# Side-chain swaps in a nanobody against a Gemella UPF0342 protein

The target is the UPF0342 protein HMPREF3186_00628 from Gemella, and the sequence used may be one domain of it. The site is a helical surface that mixes aromatic and aliphatic side chains with glutamines and charged residues.

Target sequence: MVNIYDKANEFERALRESDEYKASLAASEELYADEEANALYTEFVSKQKDLMEAAQAGNEPTEEELSVFEEIQQKLLENAKFLEFVQTQQKLQFLIEDLNKIMYKPLDELFEKYGNK

Starting nanobody (VHH): QVQLVESGGGVVQPGRSLRLSCAASGFISAFDILGWYRQAPGKQRELVASIVAGGDITNYADSVKGRFTISRDNSKNTMYLQMNSLKPEDTAVYYCAKRPFGGWSEELIYWGQGTQVTVSS

A model of the two together, with the target as the first chain:
């Protein structure tokens, strides 16, 4: 009898060994170690959280808040370490989508056979 | 709230080209990942191409590399998928989508309603 949770743990370890995950980890480490990139990214995360919390409470951001947020975004787009990090996230996105297709295949087959009727 | 509307689908012969458009309304962060997904009959939706909203950072599924090109016109808040050398296996409903930066949950993805592309003789 297959223990599906043993296989899930094996999958988790294999994901950590993938080229896409390793590249993301390495880019994250370089981003953190770059004083300018780290400071900009930390400020971005903080401002994004503030805007999201305000929006959930029904508050529109002020013109000044949006301008400050946009300025931080522009500086990050000009930072090579951050751009490398973003690229690794995009490649990891494709890997995750492929793995989801594999995981859902038997459920999609079941629905196709019995759910379309 | 973000809304995405696809257009440009149709019926074409193999080897021909189509260009899909995705008009967005609402806020898109420069780091959000925009993309085109497709779903053929009886198959799962699959990611075909993606682009970081504020830059030229793109990626493609192996099945479309060299044939499809994703691009964005920031002044029009519109994303495009240029599909060249179309094959019958490219037949699908094509969806544009937005994934917020840093979000991995599928529930965070904003989806368009889709546009049909049919490649047949």

All structures and effects are computed rather than measured, with each effect drawn from a comparison of predicted interfaces. Each round applies one or more swaps to the parent, the best design so far. Numbering is sequential along each chain and follows no antibody scheme.

## CDR2 and CDR3 around target Gln90

Round 1 introduces Ile57Tyr + Trp104Phe + Leu108Tyr, and predicted affinity stays about the same. In CDR2, Tyr57 keeps the contact with target Gln87 and the backbone hydrogen bond to Gln90, and it also reaches Leu83. In CDR3, Phe104 lies against target Gln89, Leu92 and Gln93 as tryptophan does, which suggests that a smaller ring can cover this surface. Binder position 108 has no steady contact with either side chain. The starting design remains the parent.

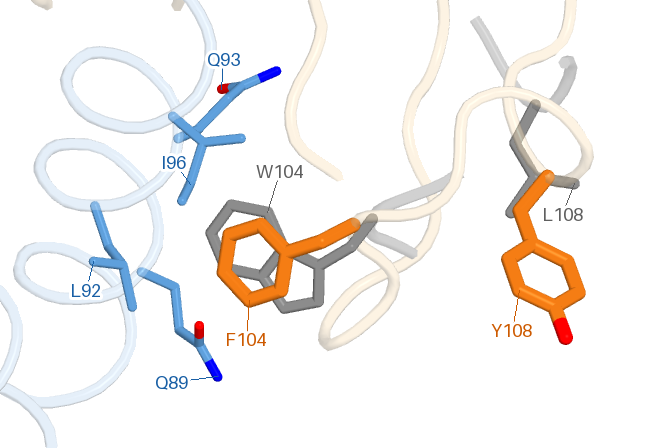
Trp104Phe + Leu108Tyr, with old side chains in gray, new ones in orange, and target Gln89, Leu92, Gln93 and Ile96 in blue. Each close-up shows one of several predicted models, with close polar atoms joined by dashes; some don't hold up in repeat predictions, and the text doesn't count them.

Following Gly54Lys + Trp104Gly + Glu106Gly in round 2, the nanobody is expected to bind about as tightly as the parent. Lys54 in CDR2 forms a salt bridge with target Glu70 and rests on Leu77, which glycine only grazes. CDR3 loses the Trp104 contacts but also sheds a negative charge near target Glu97. Elsewhere, binder Phe27 gains target Gln48 and Met52, and binder Arg99 gains Gln93. Gains and losses may cancel, although the combined swaps cannot be separated. None is kept.

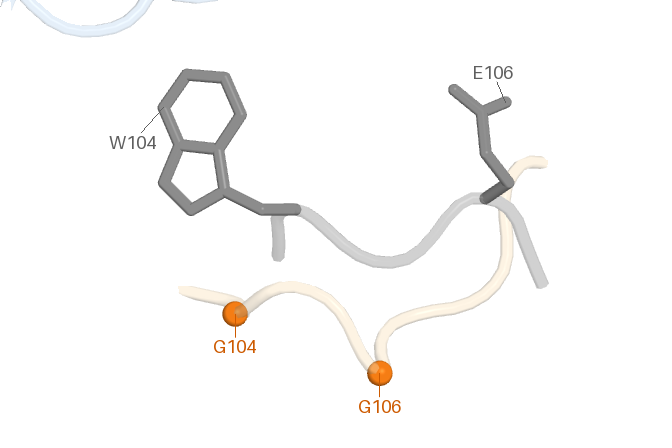
Trp104Gly + Glu106Gly, with the old binder laid onto the new pose and no target residue close enough to draw.

In round 3, the prediction for Ser50Phe places it below the parent. Ser50 in CDR2 hydrogen-bonds to target Gln90, through both backbone and side chain, and sits against Phe94. The variant has no reliable pose, so its contacts are unknown. A rigid ring is plausibly too bulky for this spot, and serine stays.

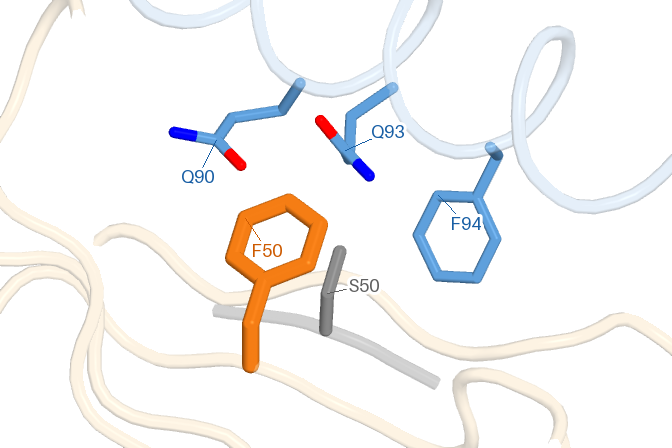
Ser50Phe beside target Gln90, Gln93 and Phe94.

Round 4, Asn59Val, leaves predicted binding essentially where it is. Both side chains at this CDR2 position lie against target Gln90 and Phe94, so the amide appears to be dispensable. Binder Val52 picks up a contact with target Gln90, while framework Glu46 loses its packing against target Lys101. The parent is unchanged.

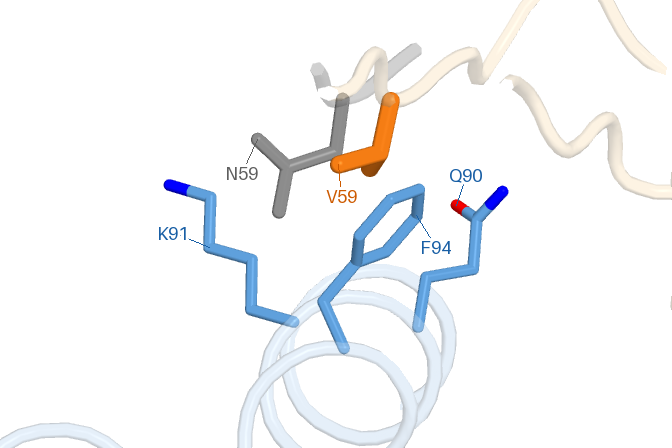
Asn59Val beside target Gln90, Lys91 and Phe94.

## The CDR1 patch, the Glu97 region and the CDR2 face

Predicted affinity for Phe31Tyr, in round 5, goes down. Phe31 in CDR1 nestles among target Phe44, Gln73, Leu76, Leu77 and Phe82, a mostly hydrophobic pocket. The variant cannot be placed with confidence. Tyrosine adds only a hydroxyl, so the likely cost is crowding or the burial of a polar group without a partner. Phe31 is retained.

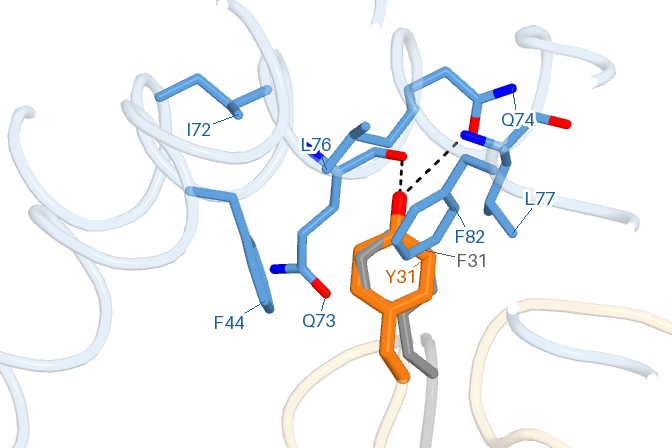
Phe31Tyr among target residues including Phe44, Gln73, Leu76, Leu77 and Phe82.

After Glu106Thr in round 6, the modelled binder holds the target about as tightly as the parent does. The swap removes the CDR3 carboxylate near target Glu97, and threonine only brushes Asn100. Binder Ile57 gains target Val86 and binder Trp104 gains Ile96, while framework Gln44 loses target Tyr104. Relieving the like-charge pairing appears insufficient on its own, and the swap is not carried forward.

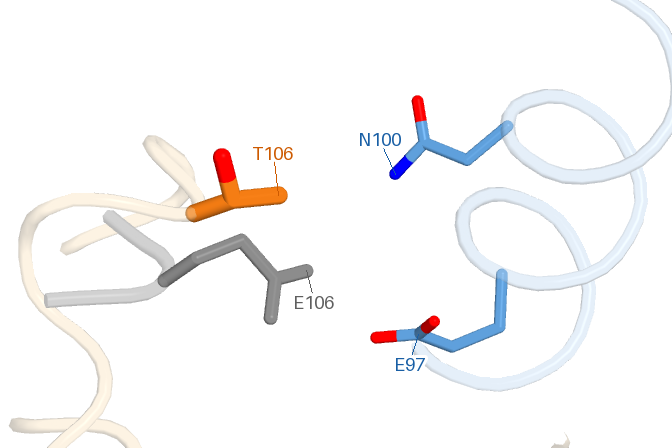
Glu106Thr near target Glu97 and Asn100.

In round 7, Ser50Ala is computed to be roughly level with the parent. Alanine gives up the side-chain hydrogen bond to target Gln90 but keeps the backbone one, and it touches both Gln90 and Phe94. Binder Ile57 also gains target Val86. The serine hydroxyl therefore seems unnecessary, which points to bulk as the problem with phenylalanine. The parent keeps Ser50.

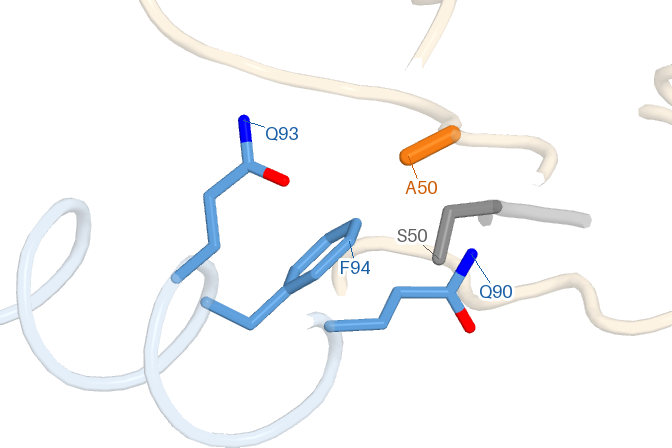
Ser50Ala beside target Gln90, Gln93 and Phe94.

Round 8, Phe27Thr, moves predicted binding in neither direction. Phe27 in CDR1 leans on target Phe69, whereas the shorter threonine makes no lasting contact. This aromatic pairing apparently contributes little in the present parent, which stays as it is.

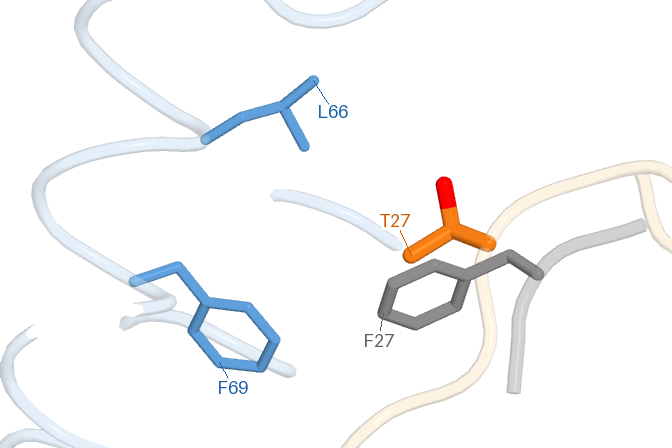
Phe27Thr near target Leu66 and Phe69.

Round 9 introduces Phe31Trp, and predicted affinity falls. No dependable pose shows what becomes of the contacts with target Phe44, Gln73, Leu76, Leu77 and Phe82. Tyrosine and tryptophan are both larger than phenylalanine and both carry a polar group, so the pocket seems to suit a plain phenyl ring. The swap is dropped.

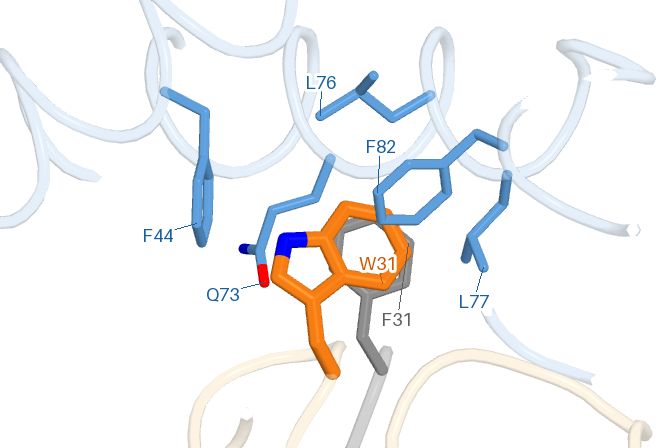
Phe31Trp among target Phe44, Gln73, Leu76, Leu77 and Phe82.

With Ser50Ile in round 10, the nanobody is expected to bind about as well as the parent. Isoleucine rests against target Gln90 and Phe94 without either hydrogen bond. Binder Ile57 shifts from target Gln87 to Val86, binder Val52 loses Val86, and binder Glu46 loses its packing against Lys101. Position 50 thus tolerates a branched aliphatic side chain, perhaps through small adjustments that cannot accommodate phenylalanine. The parent stands.

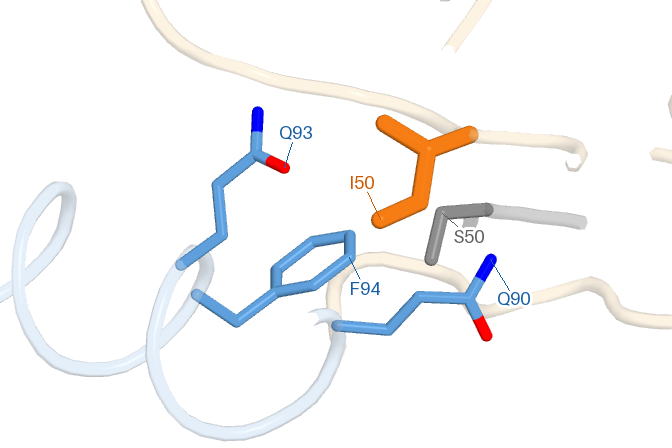
Ser50Ile beside target Gln90, Gln93 and Phe94.

The prediction for Val52Ala, in round 11, puts it about even with the parent. Valine in CDR2 sits against target Val86, while alanine only skims Val86 and Gln90, and framework Gln44 loses target Tyr104. The valine contact seems to be a minor one, and the swap is not kept.

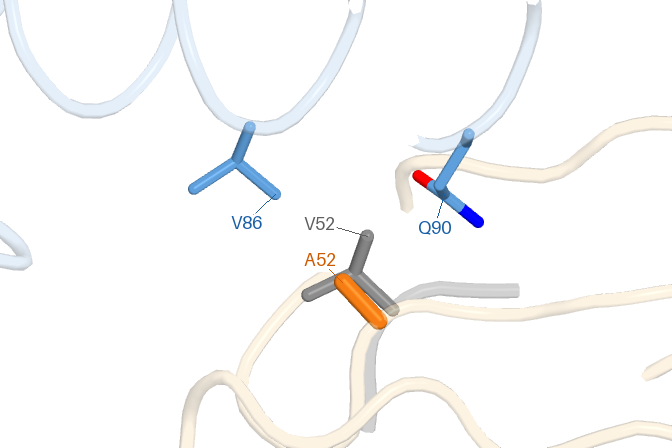
Val52Ala near target Val86 and Gln90.

## CDR3 between target Phe85 and Glu97

In round 12, Gly102Leu pushes predicted binding upward. Glycine at this CDR3 position has no steady contact, whereas leucine reaches target Phe85 and Gln89. It probably extends the hydrophobic patch made by neighboring binder Phe101, which contacts target Tyr41, Phe82, Phe85 and Val86. Replacing glycine may also stiffen the loop. This variant becomes the parent.

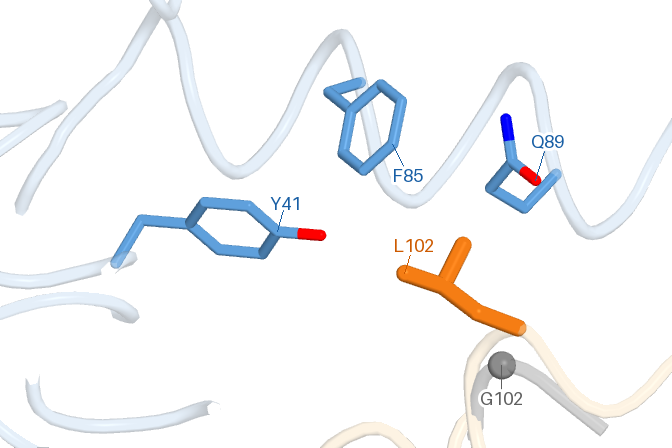
Gly102Leu beside target Tyr41, Phe85 and Gln89.

Predicted affinity for Arg99Tyr, in round 13, drops. Arg99 in CDR3 forms a salt bridge with target Glu97, which tyrosine replaces with a hydrogen bond while resting on Gln93. Binder Leu102 loses target Phe85, and binder Glu106 no longer lies close to Glu97. The lost charge pair, the disturbed Leu102 contact or both may explain the result. Arg99 stays.

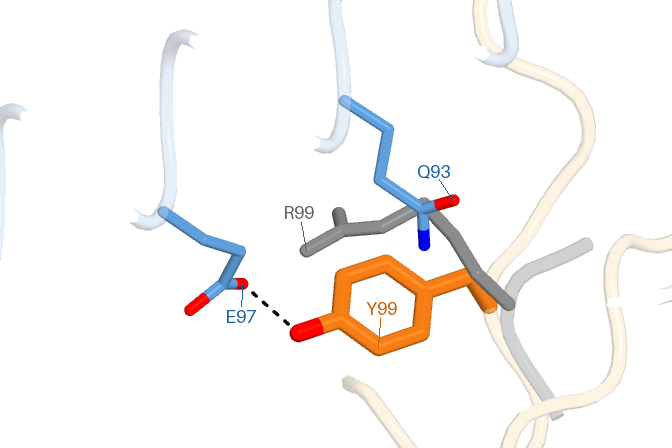
Arg99Tyr beside target Gln93 and Glu97.

## The surfaces at target Phe44, Phe69 and Phe85

Following Phe27Leu + Ser29Ile + Glu106Arg in round 14, the nanobody is predicted to bind far more tightly. In CDR1, Leu27 keeps the contact with target Phe69. Ser29 only grazes target Phe44, Gln48, Phe69 and Gln73, whereas Ile29 settles against Phe44, Phe69 and Gln73, giving the two rings a nonpolar partner. In CDR3, Arg106 turns the like-charge pairing with target Glu97 into a salt bridge. Binder Ile33 gains target Gln89 as binder Leu102 loses it, and binder Ile57 gains Leu83. This round alone cannot divide the credit, and all three swaps enter the parent.

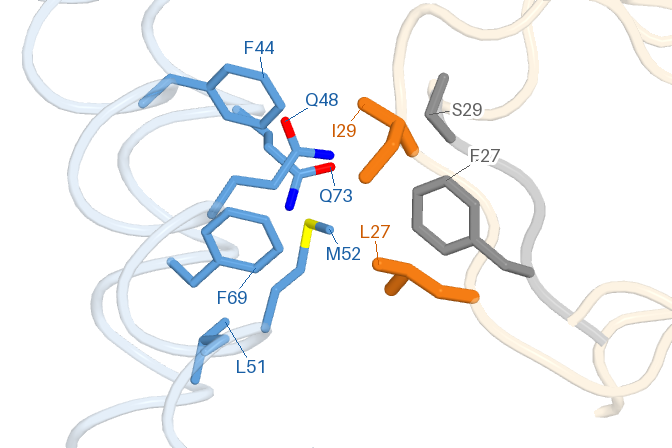
Phe27Leu + Ser29Ile with target Phe44, Gln48, Leu51, Met52, Phe69 and Gln73.

In round 15, the prediction for the reversion Ile29Ser places it far below the parent. Serine still touches target Phe44 and Phe69 but loses Gln73, and binder Ile33 loses target Gln89. Because Leu27 and Arg106 remain, this variant isolates Ile29 as a major contributor in this background. A small polar side chain presumably buries much less of the aromatic surface, even when it is in contact. Ile29 is retained.

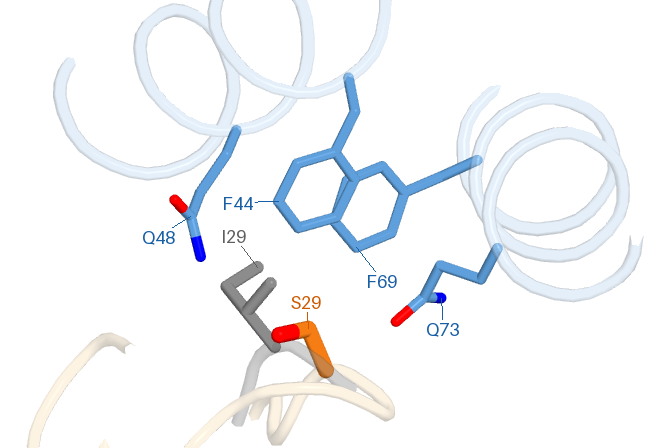
Ile29Ser beside target Phe44, Gln48, Phe69 and Gln73.

Round 16, Leu102Trp, moves predicted binding upward. Both side chains lie against target Phe85, and framework Tyr37 loses its hydrogen bond to target Glu97, so the contacts alone do not explain the gain. The broad indole may cover Phe85 more fully than leucine does. Trp102 is carried forward.

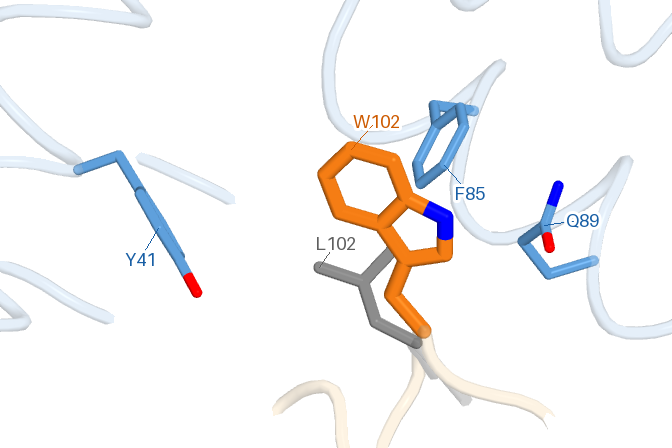
Leu102Trp beside target Tyr41, Phe85 and Gln89.

## The whole interface

The best design overall carries Phe27Leu + Ser29Ile + Gly102Trp + Glu106Arg. It is predicted to bind far better than the start, and its interface is modelled with confidence.

Final nanobody: QVQLVESGGGVVQPGRSLRLSCAASGLIIAFDILGWYRQAPGKQRELVASIVAGGDITNYADSVKGRFTISRDNSKNTMYLQMNSLKPEDTAVYYCAKRPFWGWSRELIYWGQGTQVTVSS

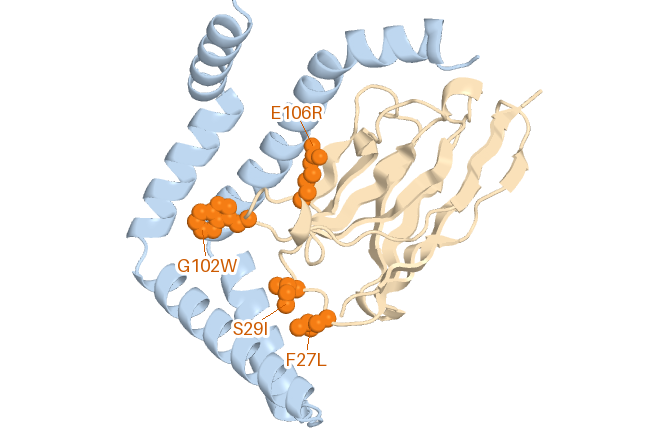
The final complex, with the target in pale blue, the binder in pale orange and the side chains that differ from the start as orange spheres.

The predictions favor hydrophobic coverage of two aromatic regions of the target. In CDR1, that means isoleucine rather than serine at position 29, against target Phe44 and Phe69, and phenylalanine at 31 in the adjoining pocket. In CDR3, it means a large side chain at 102 against target Phe85, with tryptophan ahead of leucine and leucine ahead of glycine. Binder Phe101 and the framework contacts also line the interface but are never varied.

Near target Glu97, arginine is favored over tyrosine at binder position 99. Arg106 is compatible with the best design, but its own benefit is not isolated, and neither arginine retains a salt bridge in the final model. The CDR2 face is more permissive, accepting alanine or isoleucine at 50, alanine at 52 and valine at 59 without predicted gain. The choices to avoid, on these predictions, are tyrosine or tryptophan at 31, phenylalanine at 50, tyrosine at 99, and a return to serine at 29 or glycine at 102.